# Shaping a minibinder against the strands of Bcer98_0913

On Bcer98_0913, a UPF0738 protein from Bacillus cytotoxicus, the binder covers a patch of strands bearing aliphatic and aromatic side chains, rimmed by charged residues and the N-terminus. This 72-residue minibinder meets it with helix 2, helix 3 and the loop between them.

Target sequence: MQNKIQVKSVKERENALIFCAENTEIEVKELTARNHVLVDSDHLSFLYILENESSFVYVSIPHTCWEAMREAMQQDKKMFVHVNDMEIELEQLKEELEYLIRNIEGNANYGEELVSAVEKVFL

Starting binder: SEKEQVLALLEELRDAAFAAIENGDFETYFEIDAELHKIMREYYDDHEIMQEVWTILDRLEDRYDEVVAELQ

Computed backbone of the complex, before any changes:
């Protein structure tokens, strides 16, 4: 399994959605947002890419968090991941997801289960 | 095109890395893993290439972990 920050739950603040991740031994202080989202079809998750000088680290947002994420996108809220007492803004997550979802719609290359889950929540 | 050549290279690297893992040739697997990461950095702006490399790496790691666990 690649360098993953696993989101377990969400928390809402006034103008933000917080993805609450389990603690990790990955060094998180030097991570910066790369504004790119991938799909993990095997785990029905979106992966937001963070980077330090030497590696990519993936924030895994499982399908159980997607309805809250959709609502935050509709309200144009900022979205953050909280891990190891740090908060990192997932910049442009809304915009990247909107493009990705359009590419997933009806596209069997992403796998039927992933496509169905995305269509159910976002379309 | 360059993109088609890269995608074809990814398939070759995937197949070679799986074969290396099955043969217990983990040095070759680690070398291919490093090459795949280099491709991710070079082609970061190409979503299709990034998605394909990520998927290959994830599935290779799963198989590697299974093989290593069987050795114990």

All structures and outcomes here are computed, and none has been checked by experiment. Each design makes a few swaps in the template, the best binder so far. Swapped residues belong to the binder, and the partners they touch belong to the target.

## Helix 3 across the strands

The first design is H47L/R59Y/E61M. In the template, H47 hydrogen-bonds to the backbone of target V37, R59 forms a salt bridge with D42, and E61 bonds to the backbone of M1 and Q2. The modelled interface deteriorates sharply. The binder shifts, placing L47 against target S54, S55 and F56 and M61 against Y99. Removing three polar anchors together probably leaves little to fix its position.

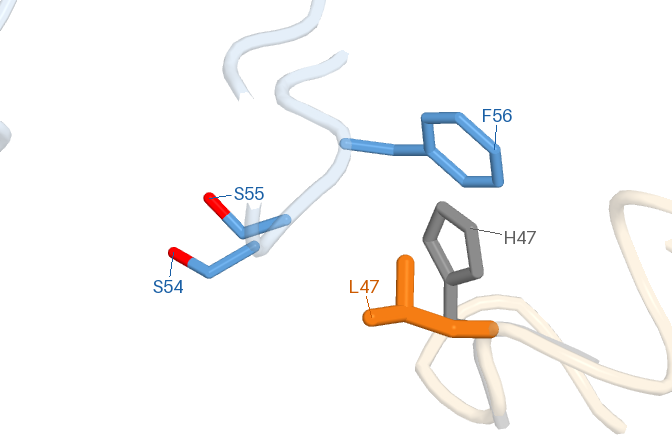
H47L near target S54, S55 and F56, with the old binder laid onto the new pose (old side chain gray, new orange, target residues blue). The close-ups each come from a single predicted structure, whose polar contacts are dashed; only those that persist from model to model count as bonds in the text.

H37D/Q51F/R59N alters a histidine that grazes target Q2, a glutamine that lies against L38 and V39 and bonds to the V39 backbone, and the arginine paired with D42. A large deterioration follows. F51 rests on V39 and Y110 but cannot make the hydrogen bond, and N59 only brushes D42. Either loss could be responsible.

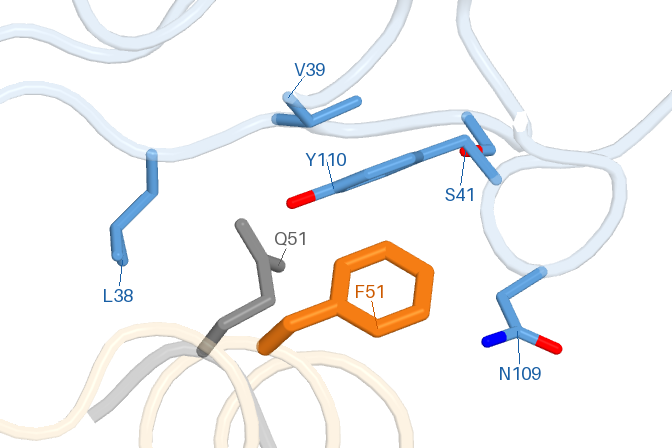
Q51F with target L38, V39 and Y110.

In M50I/Q51W/W54I, the methionine only skims the strands, Q51 holds the V39 backbone, and W54 spreads over target Q2, L38, D40, L47 and Y58. The modelled interface deteriorates. The binder settles differently, with I50 on F56, W51 on R34 and I54 on H36. Isoleucine may be too small to replace the broad ring at 54.

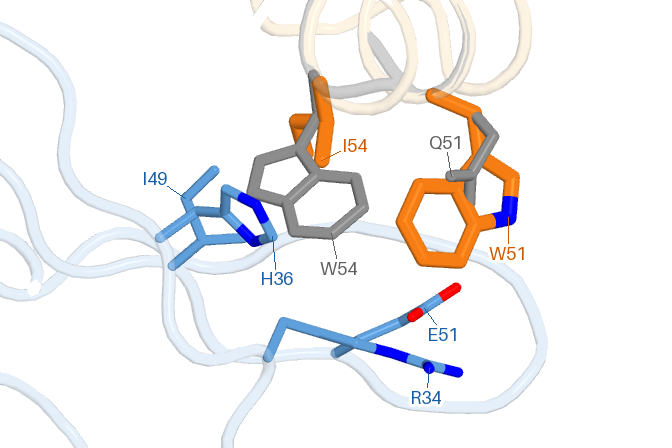
W54I and Q51W near target R34 and H36, with the old binder laid onto the new pose.

## Polar contacts around the rim

R41Q/D58H/R59K changes three charged residues. R41 pairs with target E51 and touches S54 and F56, D58 sits near the like charges of D40 and D42, and R59 pairs with D42. Here the modelled interface deteriorates greatly. H58 bonds to D42 and K59 keeps the salt bridge, but Q41 retains only F56. Losing the E51 pairing is a plausible cause.

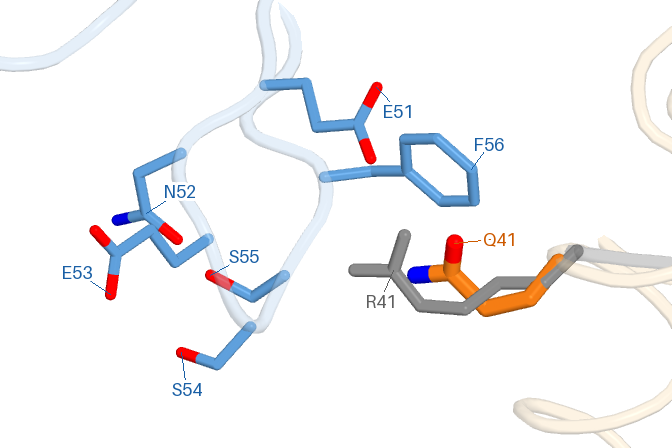
R41Q beside target E51, S54 and F56.

Next comes H47Y/Q51V/D65L. H47 and Q51 bond to the target backbone at V37 and V39, while D65 has no lasting partner. The result is a much poorer modelled interface. Y47 reaches L38 and L100 and takes over the V39 bond, leaving V51 with only L38. Supplying that bond from another position may not make up for the glutamine.

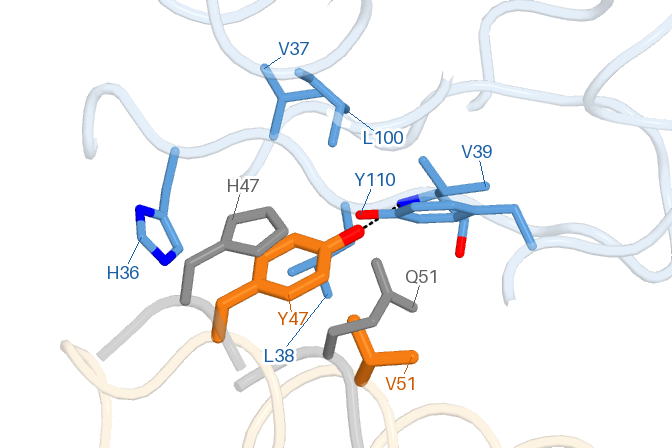
H47Y and Q51V with target V37, L38, V39 and L100.

R59K/E61S/D65A replaces the arginine facing target D42, the glutamate holding M1 and Q2, and the free aspartate. The modelled interface deteriorates. K59 still pairs with D42, but S61 keeps only M1, and binder R41 and H47 lose their bonds to the target backbone. A shorter reach toward the target's N-terminus may contribute.

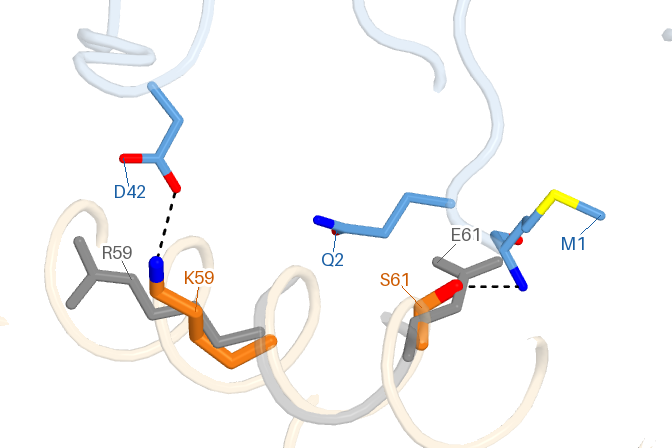
E61S and R59K with target M1, Q2 and D42.

## The connecting loop and the hydrophobic patch

In Y44Q/M50L/D58H, the outgoing tyrosine lies against target R34, H36 and F56, M50 lightly touches the strands, and D58 faces D40 and D42. The modelled interface holds about level. Q44 keeps only F56, L50 meets H36, H58 bonds to D42, and binder D45 gains a salt bridge with R34. The new polar contacts may offset the lost ring.

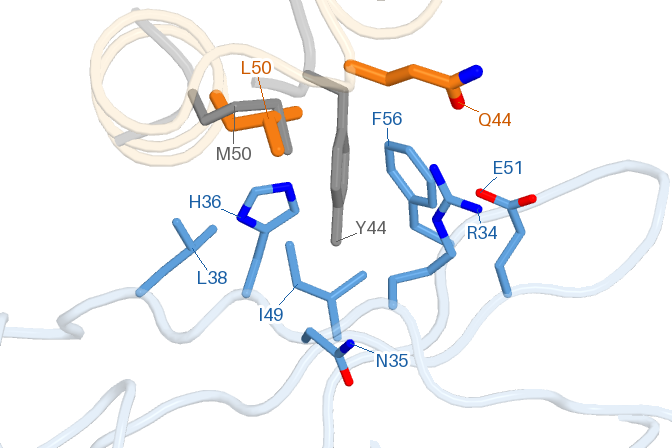
Y44Q and M50L near target R34, H36 and F56.

M40L/Y44Q/W54F swaps two residues resting on target F56, along with the tryptophan over L38, L47 and Y58. Predicted quality is essentially unchanged. L40 stays on F56, Q44 bonds to R34, and F54 covers the tryptophan's partners plus K4. A smaller aromatic ring appears sufficient for this patch.

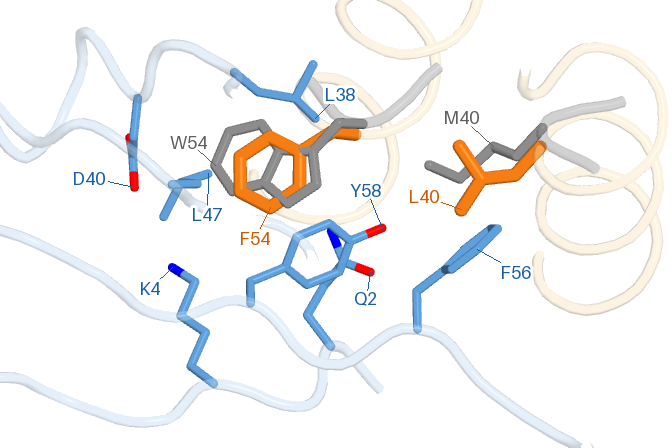
W54F and M40L with target L38, L47, F56 and Y58.

R41T/H47T puts threonine in place of the residues that engage target E51 and the V37 backbone. The modelled interface deteriorates severely. The binder cannot be placed reliably, so no new contacts are available to explain the result.

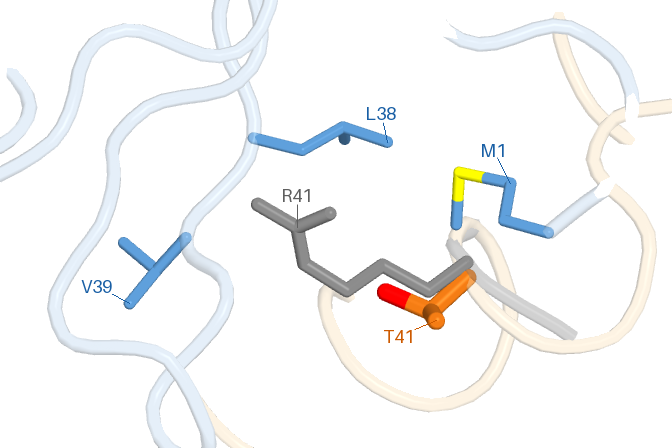
R41T with target M1, L38 and V39, the old binder laid onto the new pose.

R41W/Y44T/R59K involves both arginines, paired with target E51 and D42, and the tyrosine against R34, H36 and F56. This gives a poorer modelled interface. T44 bonds to R34 and K59 keeps D42, while W41 lies across E51, S54, S55 and F56. Added bulk probably does not substitute for the charge pair.

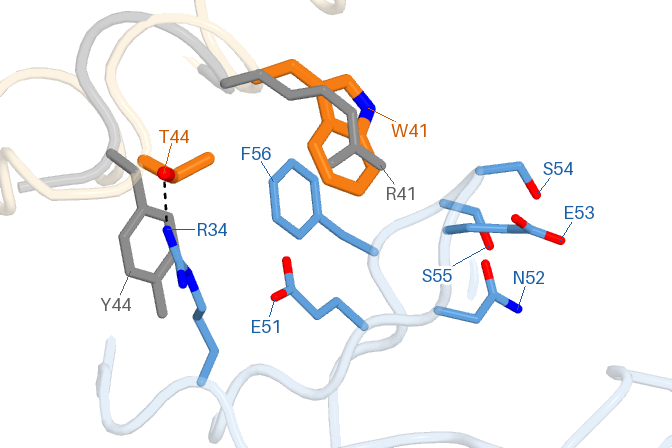
R41W and Y44T near target R34, E51 and F56.

With Q51I/W54M/R59V, aliphatic side chains replace those holding target V39, the patch around L38, and D42. The deterioration is steep. The binder moves, bringing I51 onto F56 and M54 onto R34, H36, I49 and F56. As in the earlier design that changed both 51 and 54, the shift suggests that these positions help locate helix 3.

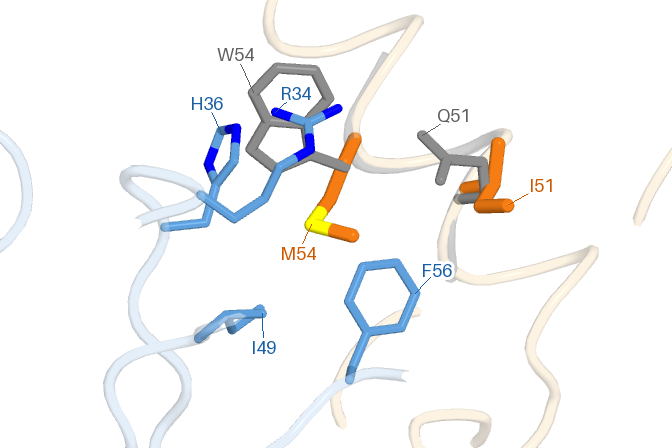
W54M and Q51I near target R34, H36, I49 and F56, with the old binder laid onto the new pose.

## The acidic edge at target D40 and D42

The template is still the starting binder for Y44K/W54F/D58Q. Y44 leans on target R34, H36 and F56, W54 covers the central patch, and D58 lies near two aspartates. The modelled interface improves slightly, and this design becomes the template. K44 pairs with E51 despite the nearby positive R34, which pairs with binder D45. F54 keeps the patch covered, and Q58 bonds to K4 and D40. Relief of repulsion at 58 may help, though designs carrying D58H also remove that charge without an overall gain.

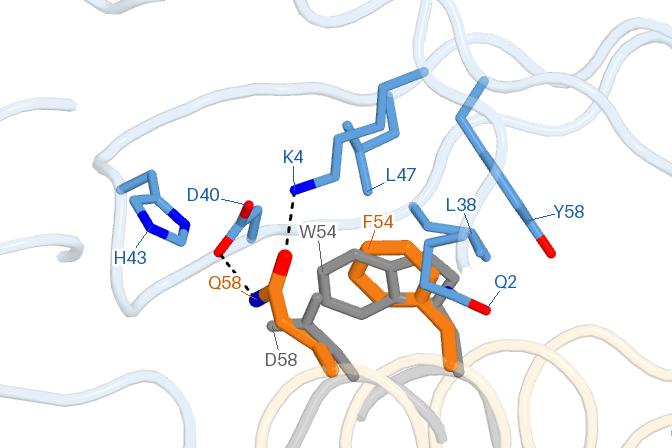
W54F and D58Q with target K4, L38, D40, H43 and Y58.

L10A/L60A/D62E trims two leucines that have no stable target contact and lengthens an aspartate near target D42. The modelled interface improves, so all three swaps carry forward. E62 remains near D42 but now hydrogen-bonds to H43, probably through its extra reach. Neither alanine engages the target, and the contacts do not explain any part they play.

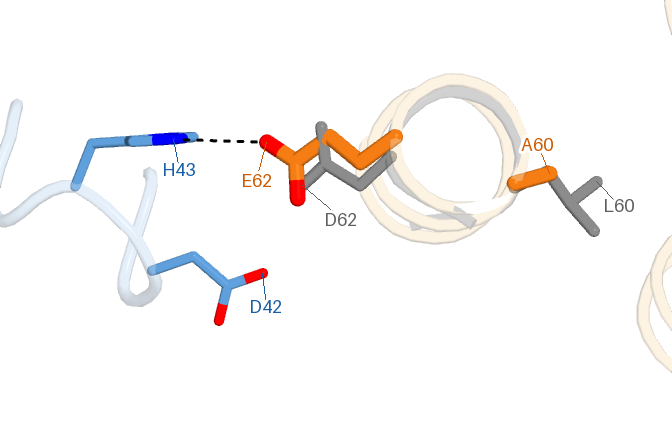
D62E and L60A with target D42 and H43.

## The surface around target H36 and F56

H47M/L57V replaces a histidine that bonds to the target V37 backbone and touches L38, and a leucine without a steady partner in this template. A slight improvement makes this the new template. M47 lies against H36 and L38, and V57 meets Q2. The backbone bond is evidently dispensable here. Flexible methionine may fit better than leucine, tyrosine or threonine, although each comes with different companion swaps.

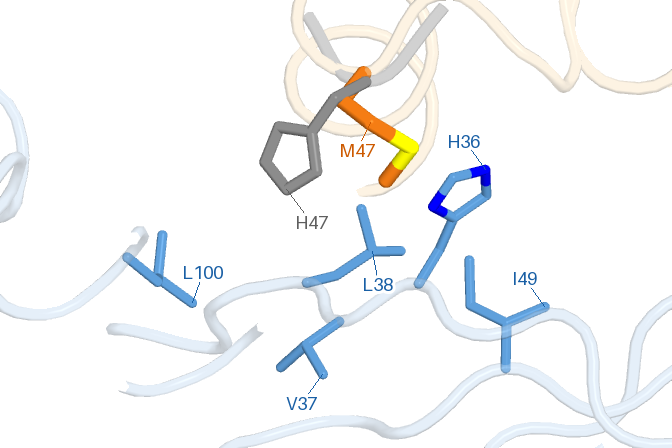
H47M beside target H36, V37 and L38.

In M40L/K44Q/V68I, the methionine grazes target F56 and Y58, the lysine touches R34 and F56 and pairs with E51, and the valine has no regular contact. The modelled interface stays much the same, and the template is kept. Q44 gives up the salt bridge but escapes repulsion from R34 and gains a hydrogen bond to it, apparently an even trade.

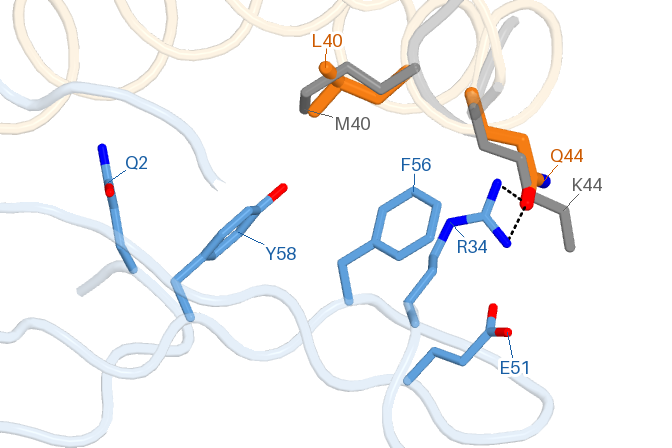
K44Q and M40L with target R34, E51, F56 and Y58.

## The whole interface

The best design carries L10A/Y44K/H47M/W54F/L57V/D58Q/L60A/D62E. Its modelled interface is far better than the starting one and is predicted with confidence.

Final binder: SEKEQVLALAEELRDAAFAAIENGDFETYFEIDAELHKIMREYKDDMEIMQEVFTIVQRAEERYDEVVAELQ

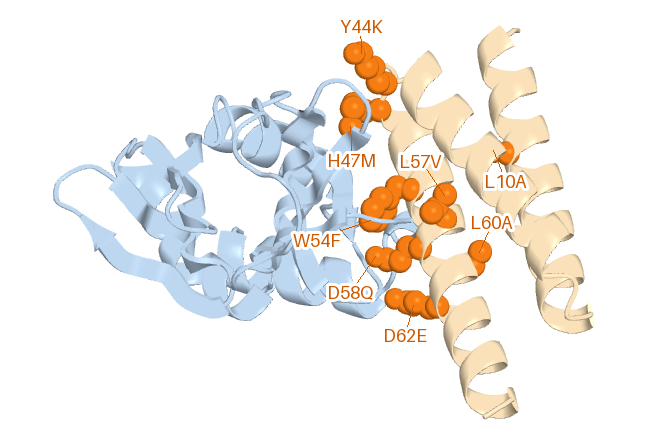
The final complex, with the target pale blue, the binder pale orange and side chains that differ from the start as orange spheres.

Because swaps always come in groups, preferences at single positions are inferences. At the centre, the predictions favor an aromatic ring at binder position 54 over target L38, L47 and Y58, glutamine at 51 bonding to the V39 backbone, and methionine at 47 against H36 and L38.

Around the rim, they favor keeping the binder's arginines at 41 and 59 and its glutamate at 61, near target M1. A neutral amide at 58 suits target K4 and D40, glutamate at 62 reaches H43, and aspartate at 45 pairs with R34. Binder position 44 is more permissive, accepting tyrosine, glutamine or lysine.

The predictions disfavor hydrophobic replacements at 51, aliphatic side chains at 54, and removing several polar anchors at once.